A nanobody on the surface of a Nonomuraea cupin

The surface this nanobody covers on its target, a cupin from Nonomuraea, takes in the start of the chain, neighbouring strands and loops, and a short helix near the far end. Every structure and binding effect described here is a computed prediction, and nothing has been measured.

Target sequence: MESPKYSRSDAFVVRPDEKGVIYEYPNQSHALRISYMEVNGRRPGEPGKAFLEEDCTFAIYIIDGAGTIWIEGEEFKLGAQDVATVLAGKRWYVEGNLKYVTATTPAFYPEQSTMVDVNPG

Starting nanobody: QVQLVESGGALVQPGGSLRLSCAASGFTFSINDVRWYRQAPGKEREWVAGMFVSYDVTSYEDSVKGRFTISRDDARNTVYLQMNSLKPEDTAVYYCNVYSRRDYWGQGTQVTVSS

The predicted pose of the binder on its target:
């Protein structure tokens, strides 16, 4: 049933590895999607890899922890209450021990996301 | 025009089994995340099981892990929930859900586990 409000119990749980978790909430709109993330290590976990969102721009709000986000060759430190934004078409990865919310526009969908190589060097 | 119809809900005894079905029209299950939810009287709706297509991940809520199995039949455009070792706590209306850039819901099917 469609609703403007979803509880934690509605969240679909994905464990991308032994240490991480993603909570994906139901979403009534193509315009925006919210997810909760816990990262303890590197996301993506594969060394030398980054994600690339071909269609979606997203922002993260750090709830707790410390880490780094890499965006197209630059590293930015992340701590509680920090915000980072990754525009569509930019390669990115995160690393550290982080709890954060992701807001994606348009609503995230798997077909637009790919995993690509970080440049050597 | 997406439509999801659940079926297979019934009254069963504790320890029994049921298979729920969810038939779709207006889209294709094979390329979309699919999930089962349930809602017991007086409780919040909760996610039960899901298949995440892009990562070929199947996931279960802890209380059903090992007892419930989500699957799909692409030829029939149908998703299933096989429920084994049913307990009174599994009594609920079960809802099918599909994510295709947003979430779509069925009307639900009643499962009652009672002696």
């Amino acid at each position: 049933m469609e609703s403007p409000k979803y509880s934690r119990s509605d969240a679909f749980v994905v464990r991308p590895d032994e240490k991480g978790v993603i909570y994906e909430y139901p979403n009534q709109s193509h315009a925006l999607r919210i997810s909760y993330m816990e990262v303890n290590g590197r996301r993506p976990g594969e060394p030398g890899k980054a994600f690339l969102e071909e269609d979606c721009t997203f922002a993260i709000y750090i709830i707790d922890g410390a880490g780094t986000i890499w965006i197209e060759g630059e590293e930015f430190k992340l701590g509680a209450q920090d915000v980072a934004t990754v525009l569509a078409g930019k390669r990115w990865y995160v690393e550290g021990n982080l709890k954060y919310v992701t807001a994606t526009t348009p609503a995230f969908y798997p077909e637009q996301s790919t995993m690509v190589d970080v440049n050597p060097g | 025009q997406v439509q999801l119809v659940e079926s297979g809900g019934a009254l069963v005894q504790p320890g029994g089994s049921l298979r729920l079905s969810c038939a779709a029209s207006g889209f294709t299950f094979s390329i979309n995340d699919v999930r089962w939810y349930r809602q017991a009287p007086g409780k919040e709706r909760e996610w039960v099981a899901g298949m995440f297509v892009s990562y070929d991940v199947t996931s279960y809520e802890d209380s059903v892990k090992g007892r419930f199995t989500i699957s799909r039949d692409d030829a029939r455009n149908t998703v299933y929930l096989q429920m084994n070792s049913l307990k009174p706590e599994d009594t609920a209306v079960y809802y099918c859900n599909v994510y295709s850039r947003r979430d779509y819901w069925g009307q639900g099917t009643q499962v009652t586990v009672s002696s």

Numbering runs sequentially along each chain, without an antibody scheme. Mutations always belong to the binder, and each variant is built on and compared with the incumbent, the best design so far.

At the outset, the binder's framework residues Tyr37 and Glu44 through Trp47 lie along the target's Tyr6 to Val13. Its CDR2 loop reaches target Phe12 and Pro110, while CDR3 meets Pro26 to His30, Phe108 and Tyr109.

Q: Judge the Ile31→Arg/Arg101→Ser/Arg102→Lys variant: does predicted binding drop?

A: Yes, sharply, and no reliable complex emerges. Ile31 in CDR1 only grazes the target, but in CDR3, Arg101 rests against target His30 and Tyr109, and Arg102 forms a salt bridge with Glu2. Lysine keeps the charge whereas serine gives up most of a long side chain, though no single mutation can be blamed.

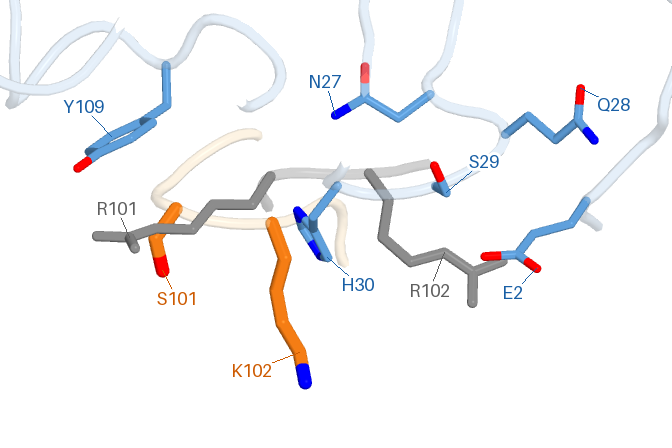
Arg101→Ser/Arg102→Lys near target Glu2, His30 and Tyr109, with old side chains gray, new ones orange and target residues blue. Dashes in these pictures mark polar contacts in a single prediction; only those that persist from model to model count as bonds in the text.

Q: Is Gly50→Val/Arg101→Leu/Asp103→Gly likely to gain or lose affinity?

A: Likely to lose a great deal, and the binder's placement becomes uncertain. Asp103 normally lies on target Pro26 and hydrogen-bonds to the backbone of Asn27. Glycine may loosen that part of CDR3, but Arg101 changes too, and valine adds bulk in CDR2 beside target Phe12.

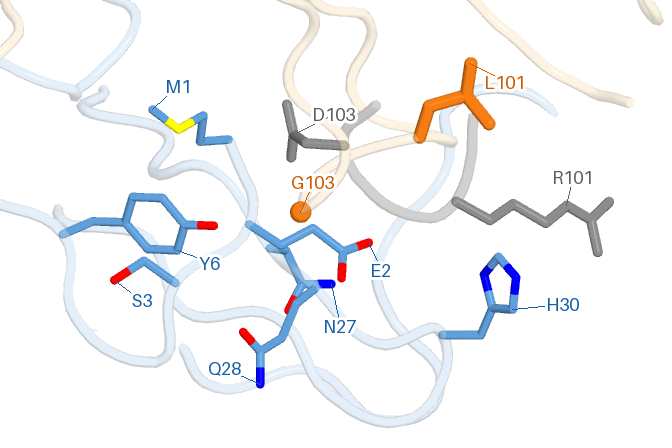
Arg101→Leu/Asp103→Gly, laid onto the incumbent's pose, near target Asn27, Gln28 and His30.

Q: Can you tell whether Gly50→Ala/Ser59→Lys damages the modelled interface?

A: Yes, binding likely suffers badly, with no convincing arrangement found. Ser59 in CDR2 hydrogen-bonds to the backbone of target Val13, a short-range job for which lysine seems ill suited. Alanine might also crowd target Phe12.

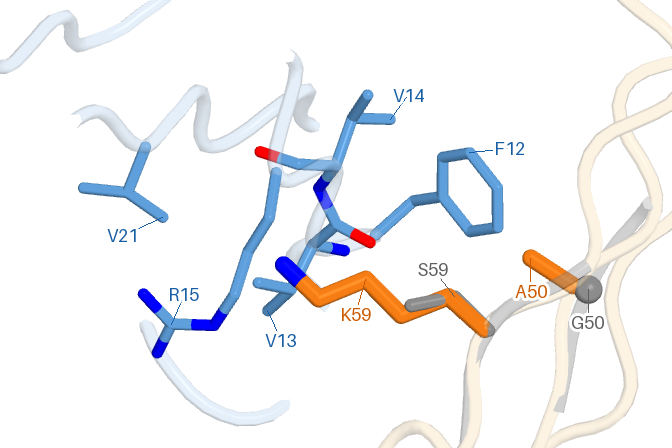
Ser59→Lys/Gly50→Ala, overlaid on the incumbent's pose, beside target Phe12 to Arg15.

Q: Relative to the incumbent, is Gly50→Ser/Tyr99→Phe/Tyr104→Ile predicted to be tighter or looser?

A: Much looser, without a dependable pose. Phenylalanine lacks the hydroxyl that Tyr99 in CDR3 offers the backbone of target Phe108, while Tyr104 only brushes His30. Every Gly50 replacement has now fared poorly, suggesting little room there, although none comes alone.

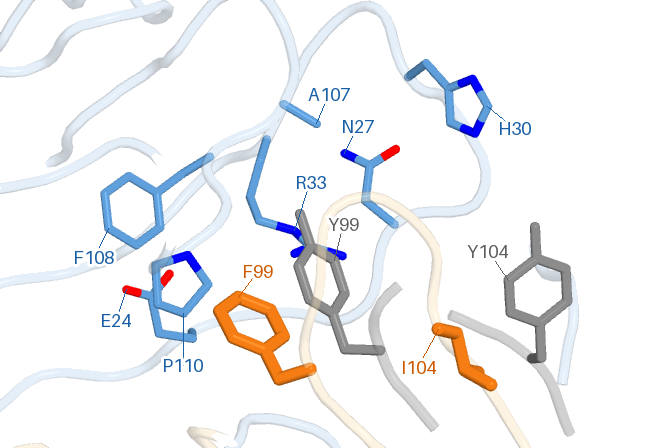
Tyr99→Phe/Tyr104→Ile among target His30, Arg33 and Phe108.

Q: Judge Ser54→Leu: does computed binding drop?

A: No, it climbs steeply, and this variant becomes the incumbent. Serine in CDR2 sits against target Pro110, whereas leucine reaches Phe108. Nearby, binder Tyr55 gains contact with target Phe51, and binder Phe52 with Glu24. A larger hydrophobic side chain probably helps seat the loop on this aromatic patch.

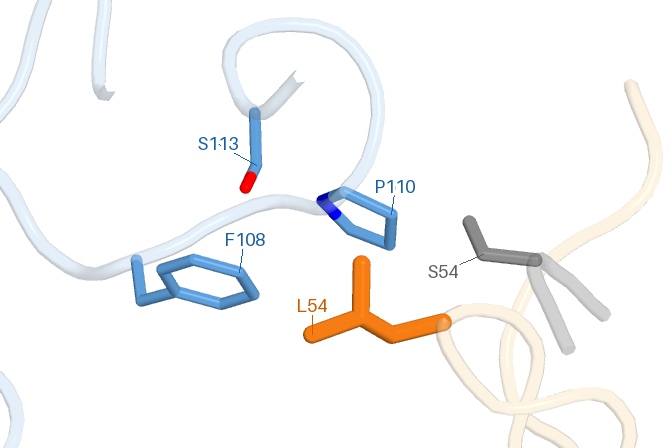
Ser54→Leu with target Phe108, Pro110 and Ser113.

Q: Should we expect Phe52→Ser/Asp103→Glu to gain or lose affinity?

A: It likely gains, and both mutations are carried forward. Ser52 still touches target Phe12 and Val14 but withdraws from Glu24, which now forms a salt bridge with binder Arg35. Glu103, longer than aspartate, forms a salt bridge with target Arg33 and keeps a hydrogen bond to Asn27's backbone. Better charge pairing may explain the gain, despite binder Arg102 losing target Glu2, but the credit cannot be divided. Binder Leu54 also leaves Phe108 and now lies on Phe51 and Ser113.

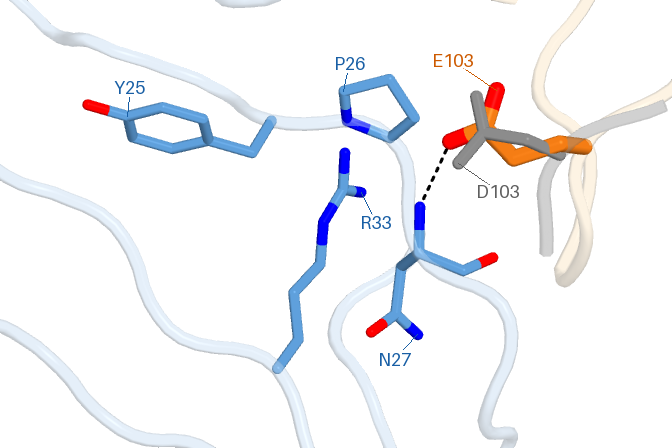
Asp103→Glu with target Pro26, Asn27 and Arg33.

Q: Would you say Ser100→Ala harms the predicted interface?

A: Yes, binding likely suffers. Ser100 in CDR3 hydrogen-bonds to Glu111 in the target's short helix. Alanine has no hydroxyl and only skims Tyr109 and Glu111, so the bond appears useful in this incumbent.

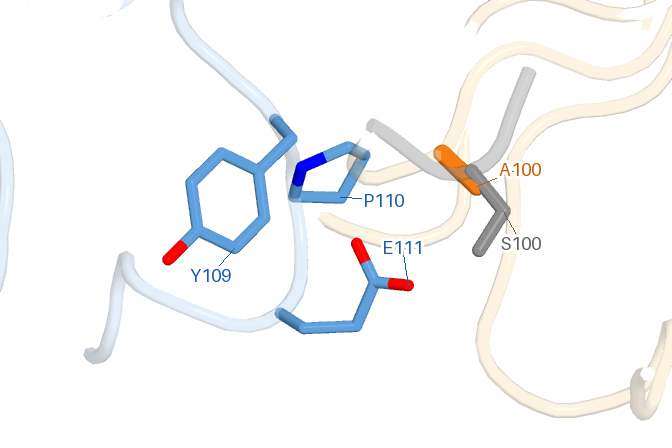
Ser100→Ala beside target Tyr109, Pro110 and Glu111.

Q: Is Leu54→Val/Tyr55→Phe/Ser59→Arg modelled as tighter or looser than the incumbent?

A: Far looser, with no trustworthy complex. Valine shortens the reach toward target Phe51, and phenylalanine removes the hydroxyl from a ring nestled among Val14, Pro16, Ile22, Arg43 and Phe51. Arginine replaces the serine bonded to target Val13. Any of these CDR2 changes could contribute.

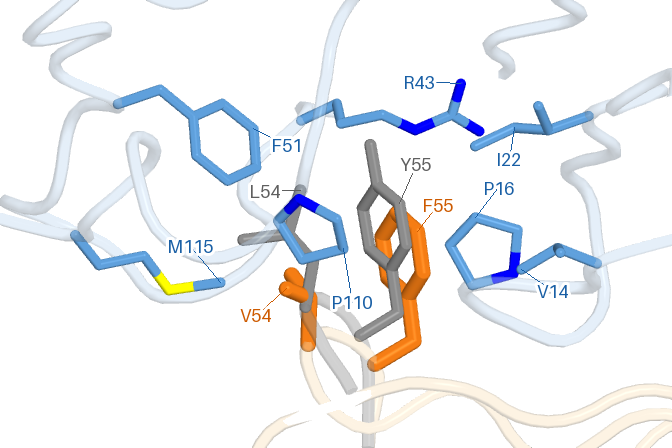
Tyr55→Phe/Leu54→Val, placed on the incumbent's pose, near target Pro16, Ile22, Arg43 and Phe51.

Q: Consider Ser52→Ala/Arg101→Tyr: does predicted binding drop?

A: Yes, it drops. Ala52 keeps serine's contacts with target Phe12 and Val14. Tyr101 lies against Tyr109 and His30 and makes a backbone hydrogen bond to His30, but loses arginine's hydrogen bond to Tyr109. That loss is a plausible cause, though the alanine's effect is not separated.

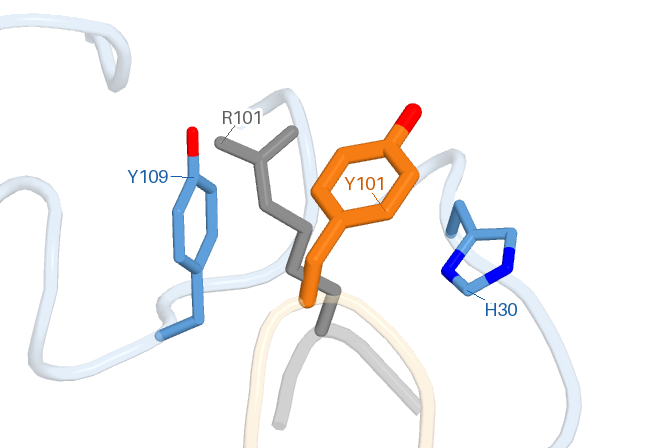
Arg101→Tyr with target His30 and Tyr109.

Q: Assess Tyr55→Ile/Tyr99→Val/Arg101→Ile: is affinity likely to rise or fall?

A: Likely to fall a long way, and the pose is left unresolved. Short, branched side chains replace Tyr55 on the target's Phe51 patch, Tyr99 against Arg33 and Phe108 to Pro110, and Arg101 on Tyr109. Both reach and hydrogen bonding are reduced, so the cause is ambiguous.

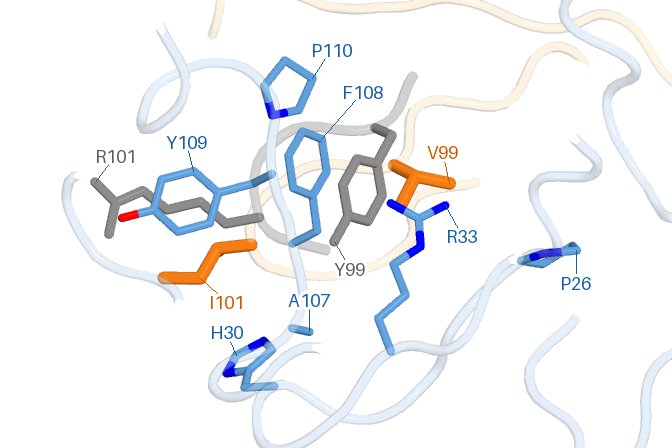
Tyr99→Val/Arg101→Ile, superimposed on the incumbent's pose, near target His30, Arg33 and Tyr109.

Q: Can you tell whether Tyr55→Met damages the computed interface?

A: Yes, binding likely weakens. Methionine retains target Val14, Pro16, Ile22 and Phe51 but loses Arg43. The site appears to want more than hydrophobicity, perhaps tyrosine's broad ring and polar tip.

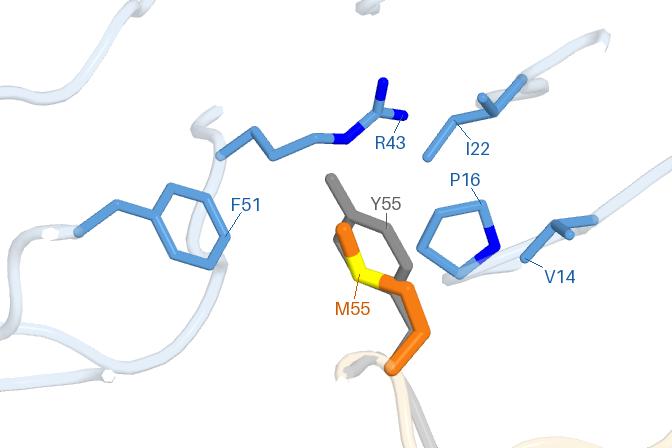
Tyr55→Met among target Val14, Pro16, Ile22, Arg43 and Phe51.

Q: Relative to the incumbent, is Tyr99→Val predicted to be tighter or looser?

A: Neither; affinity roughly matches, and the incumbent stays. Valine gives up hydrogen bonds to target Arg33 and the Phe108 backbone and rests only on Tyr109, while binder Asp33 gains contact with Pro110. Tyrosine's bonds therefore seem dispensable, and the earlier loss involving this valine probably owes more to Tyr55→Ile, Arg101→Ile or the combination.

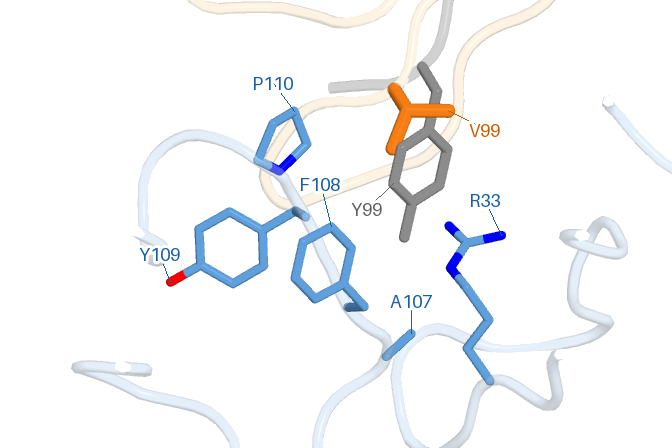
Tyr99→Val near target Arg33 and Ala107 to Pro110.

Q: Judge Ser59→Leu/Arg101→Glu: does modelled binding drop?

A: Yes, heavily, and no credible pose remains. Leucine's side chain cannot hydrogen-bond to the backbone of target Val13, and glutamate reverses the charge beside Tyr109. Both positions recur in poorly rated variants, but neither is changed alone.

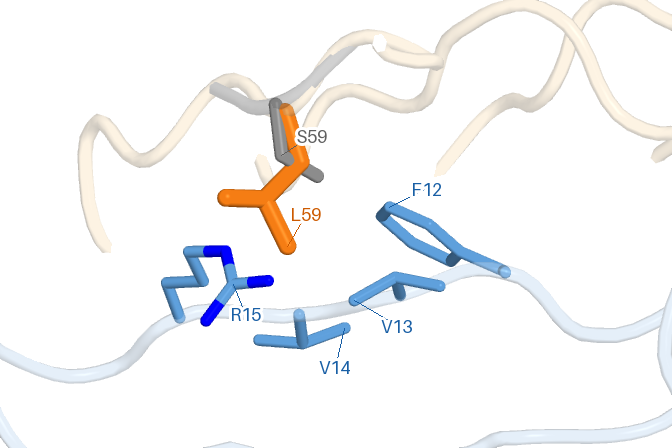
Ser59→Leu, set onto the incumbent's pose, along target Phe12 to Arg15.

Q: Is Ser52→Trp likely to gain or lose affinity?

A: Likely to lose substantially. Tryptophan keeps target Phe12 and Val14 and adds Glu24, so contacts alone do not explain the result. The original phenylalanine also touches Glu24, and a bulky ring may crowd that charged side chain.

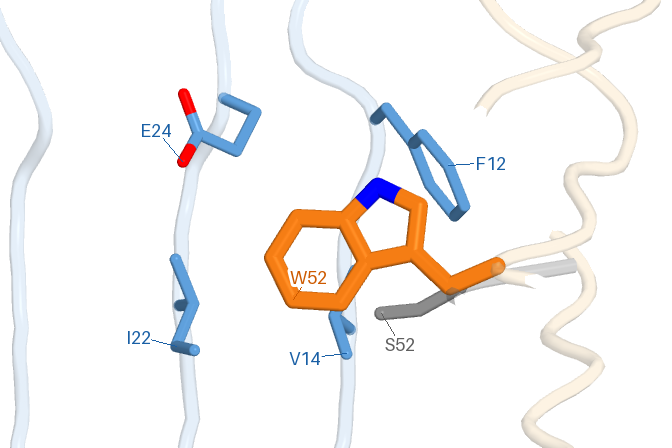
Ser52→Trp against target Phe12, Val14, Ile22 and Glu24.

Q: Would you expect Ile31→Val/Ser52→Gly/Tyr99→Ser to damage the interface?

A: Yes, predicted binding suffers severely, and the complex cannot be placed reliably. Ile31 hardly meets target Glu111, but glycine removes the side chain lying on Phe12 and Val14, and serine offers little nonpolar surface to Tyr109. Together they may leave too little packing.

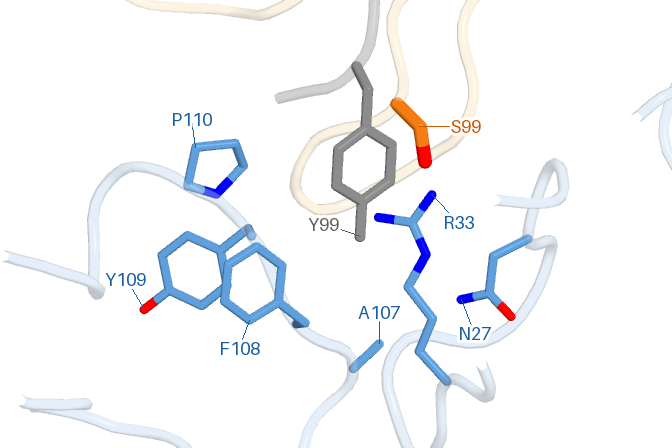
Tyr99→Ser, laid over the incumbent's pose, near target Arg33, Phe108 and Tyr109.

Q: Is Leu54→Ser/Tyr99→Phe computed to be tighter or looser than the incumbent?

A: Much looser. Phe99 preserves tyrosine's packing without its hydrogen bonds. Ser54 leaves target Phe51 and Ser113 and merely grazes Phe108 and Pro110, while binder Tyr55 also loses Phe51. Since valine at 99 is tolerated without those bonds, undoing the helpful leucine is the likelier cause.

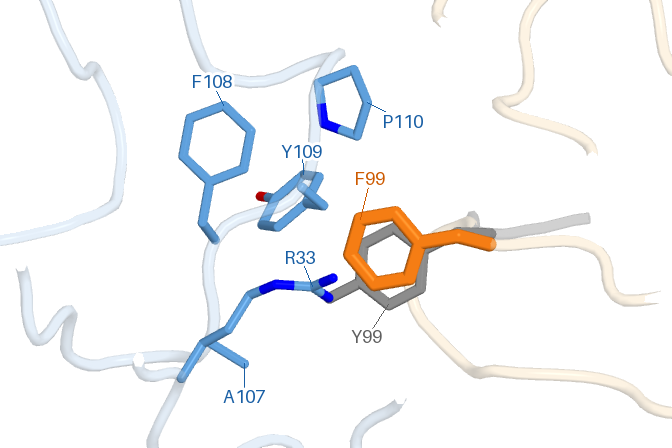
Tyr99→Phe with target Arg33 and Phe108 to Pro110.

Q: Judge Asn32→Ser/Tyr99→Leu/Ser100→Ala: does predicted binding drop?

A: No, it climbs, and this variant becomes the incumbent. Leu99 settles on target Tyr109 and Pro110, and binder Asp33 gains contact with Pro110. Yet Ser32 in CDR1 and Ala100 give up their predecessors' hydrogen bonds to target Glu111, and binder Glu103 loses its salt bridge with Arg33. A better nonpolar fit may outweigh these losses, but the contacts do not establish it. Ser100→Ala is unfavorable alone, so either its effect depends on its neighbours or the other mutations compensate.

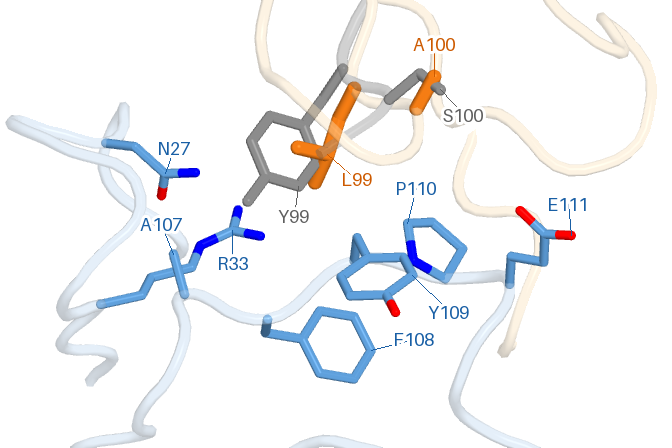
Tyr99→Leu/Ser100→Ala near target Tyr109, Pro110 and Glu111.

The best design overall carries Asn32→Ser/Phe52→Ser/Ser54→Leu/Tyr99→Leu/Ser100→Ala/Asp103→Glu. It is predicted to bind far better than the start, with a confidently modelled interface.

Final nanobody: QVQLVESGGALVQPGGSLRLSCAASGFTFSISDVRWYRQAPGKEREWVAGMSVLYDVTSYEDSVKGRFTISRDDARNTVYLQMNSLKPEDTAVYYCNVLARREYWGQGTQVTVSS

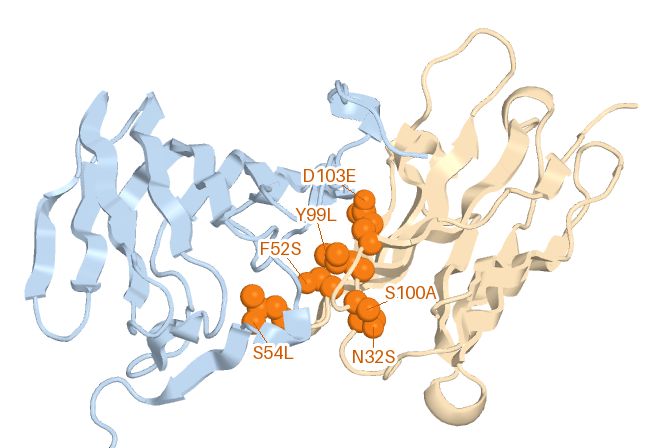
The final complex, with the target pale blue, the binder pale orange and side chains that differ from the start as orange spheres.

What, then, does this target want? The predictions most clearly favor a hydrophobic leucine at binder position 54 and tyrosine at 55, covering target Phe51 and its surroundings. At 52 they favor a small serine against Phe12 and Val14, with binder Arg35 paired to Glu24. The framework's Tyr37 and Glu44 through Trp47 hold target Ser7 to Val13 by hydrogen bonds, packing and a salt bridge from Arg45 to Asp10, although these positions are never varied.

In CDR3, the favored design puts leucine at 99 on target Tyr109 and Pro110, arginine at 101 on Tyr109, arginine at 102 on His30, and glutamate at 103 by Pro26 and Asn27. Alanine at 100 is favored only alongside Ser32 and Leu99.

The predictions argue against tryptophan at 52, serine at 54 and methionine at 55. More tentatively, since the evidence comes from combined mutations, they favor leaving Gly50 without a side chain, keeping Ser59's hydroxyl for the backbone of target Val13, and not replacing Arg101.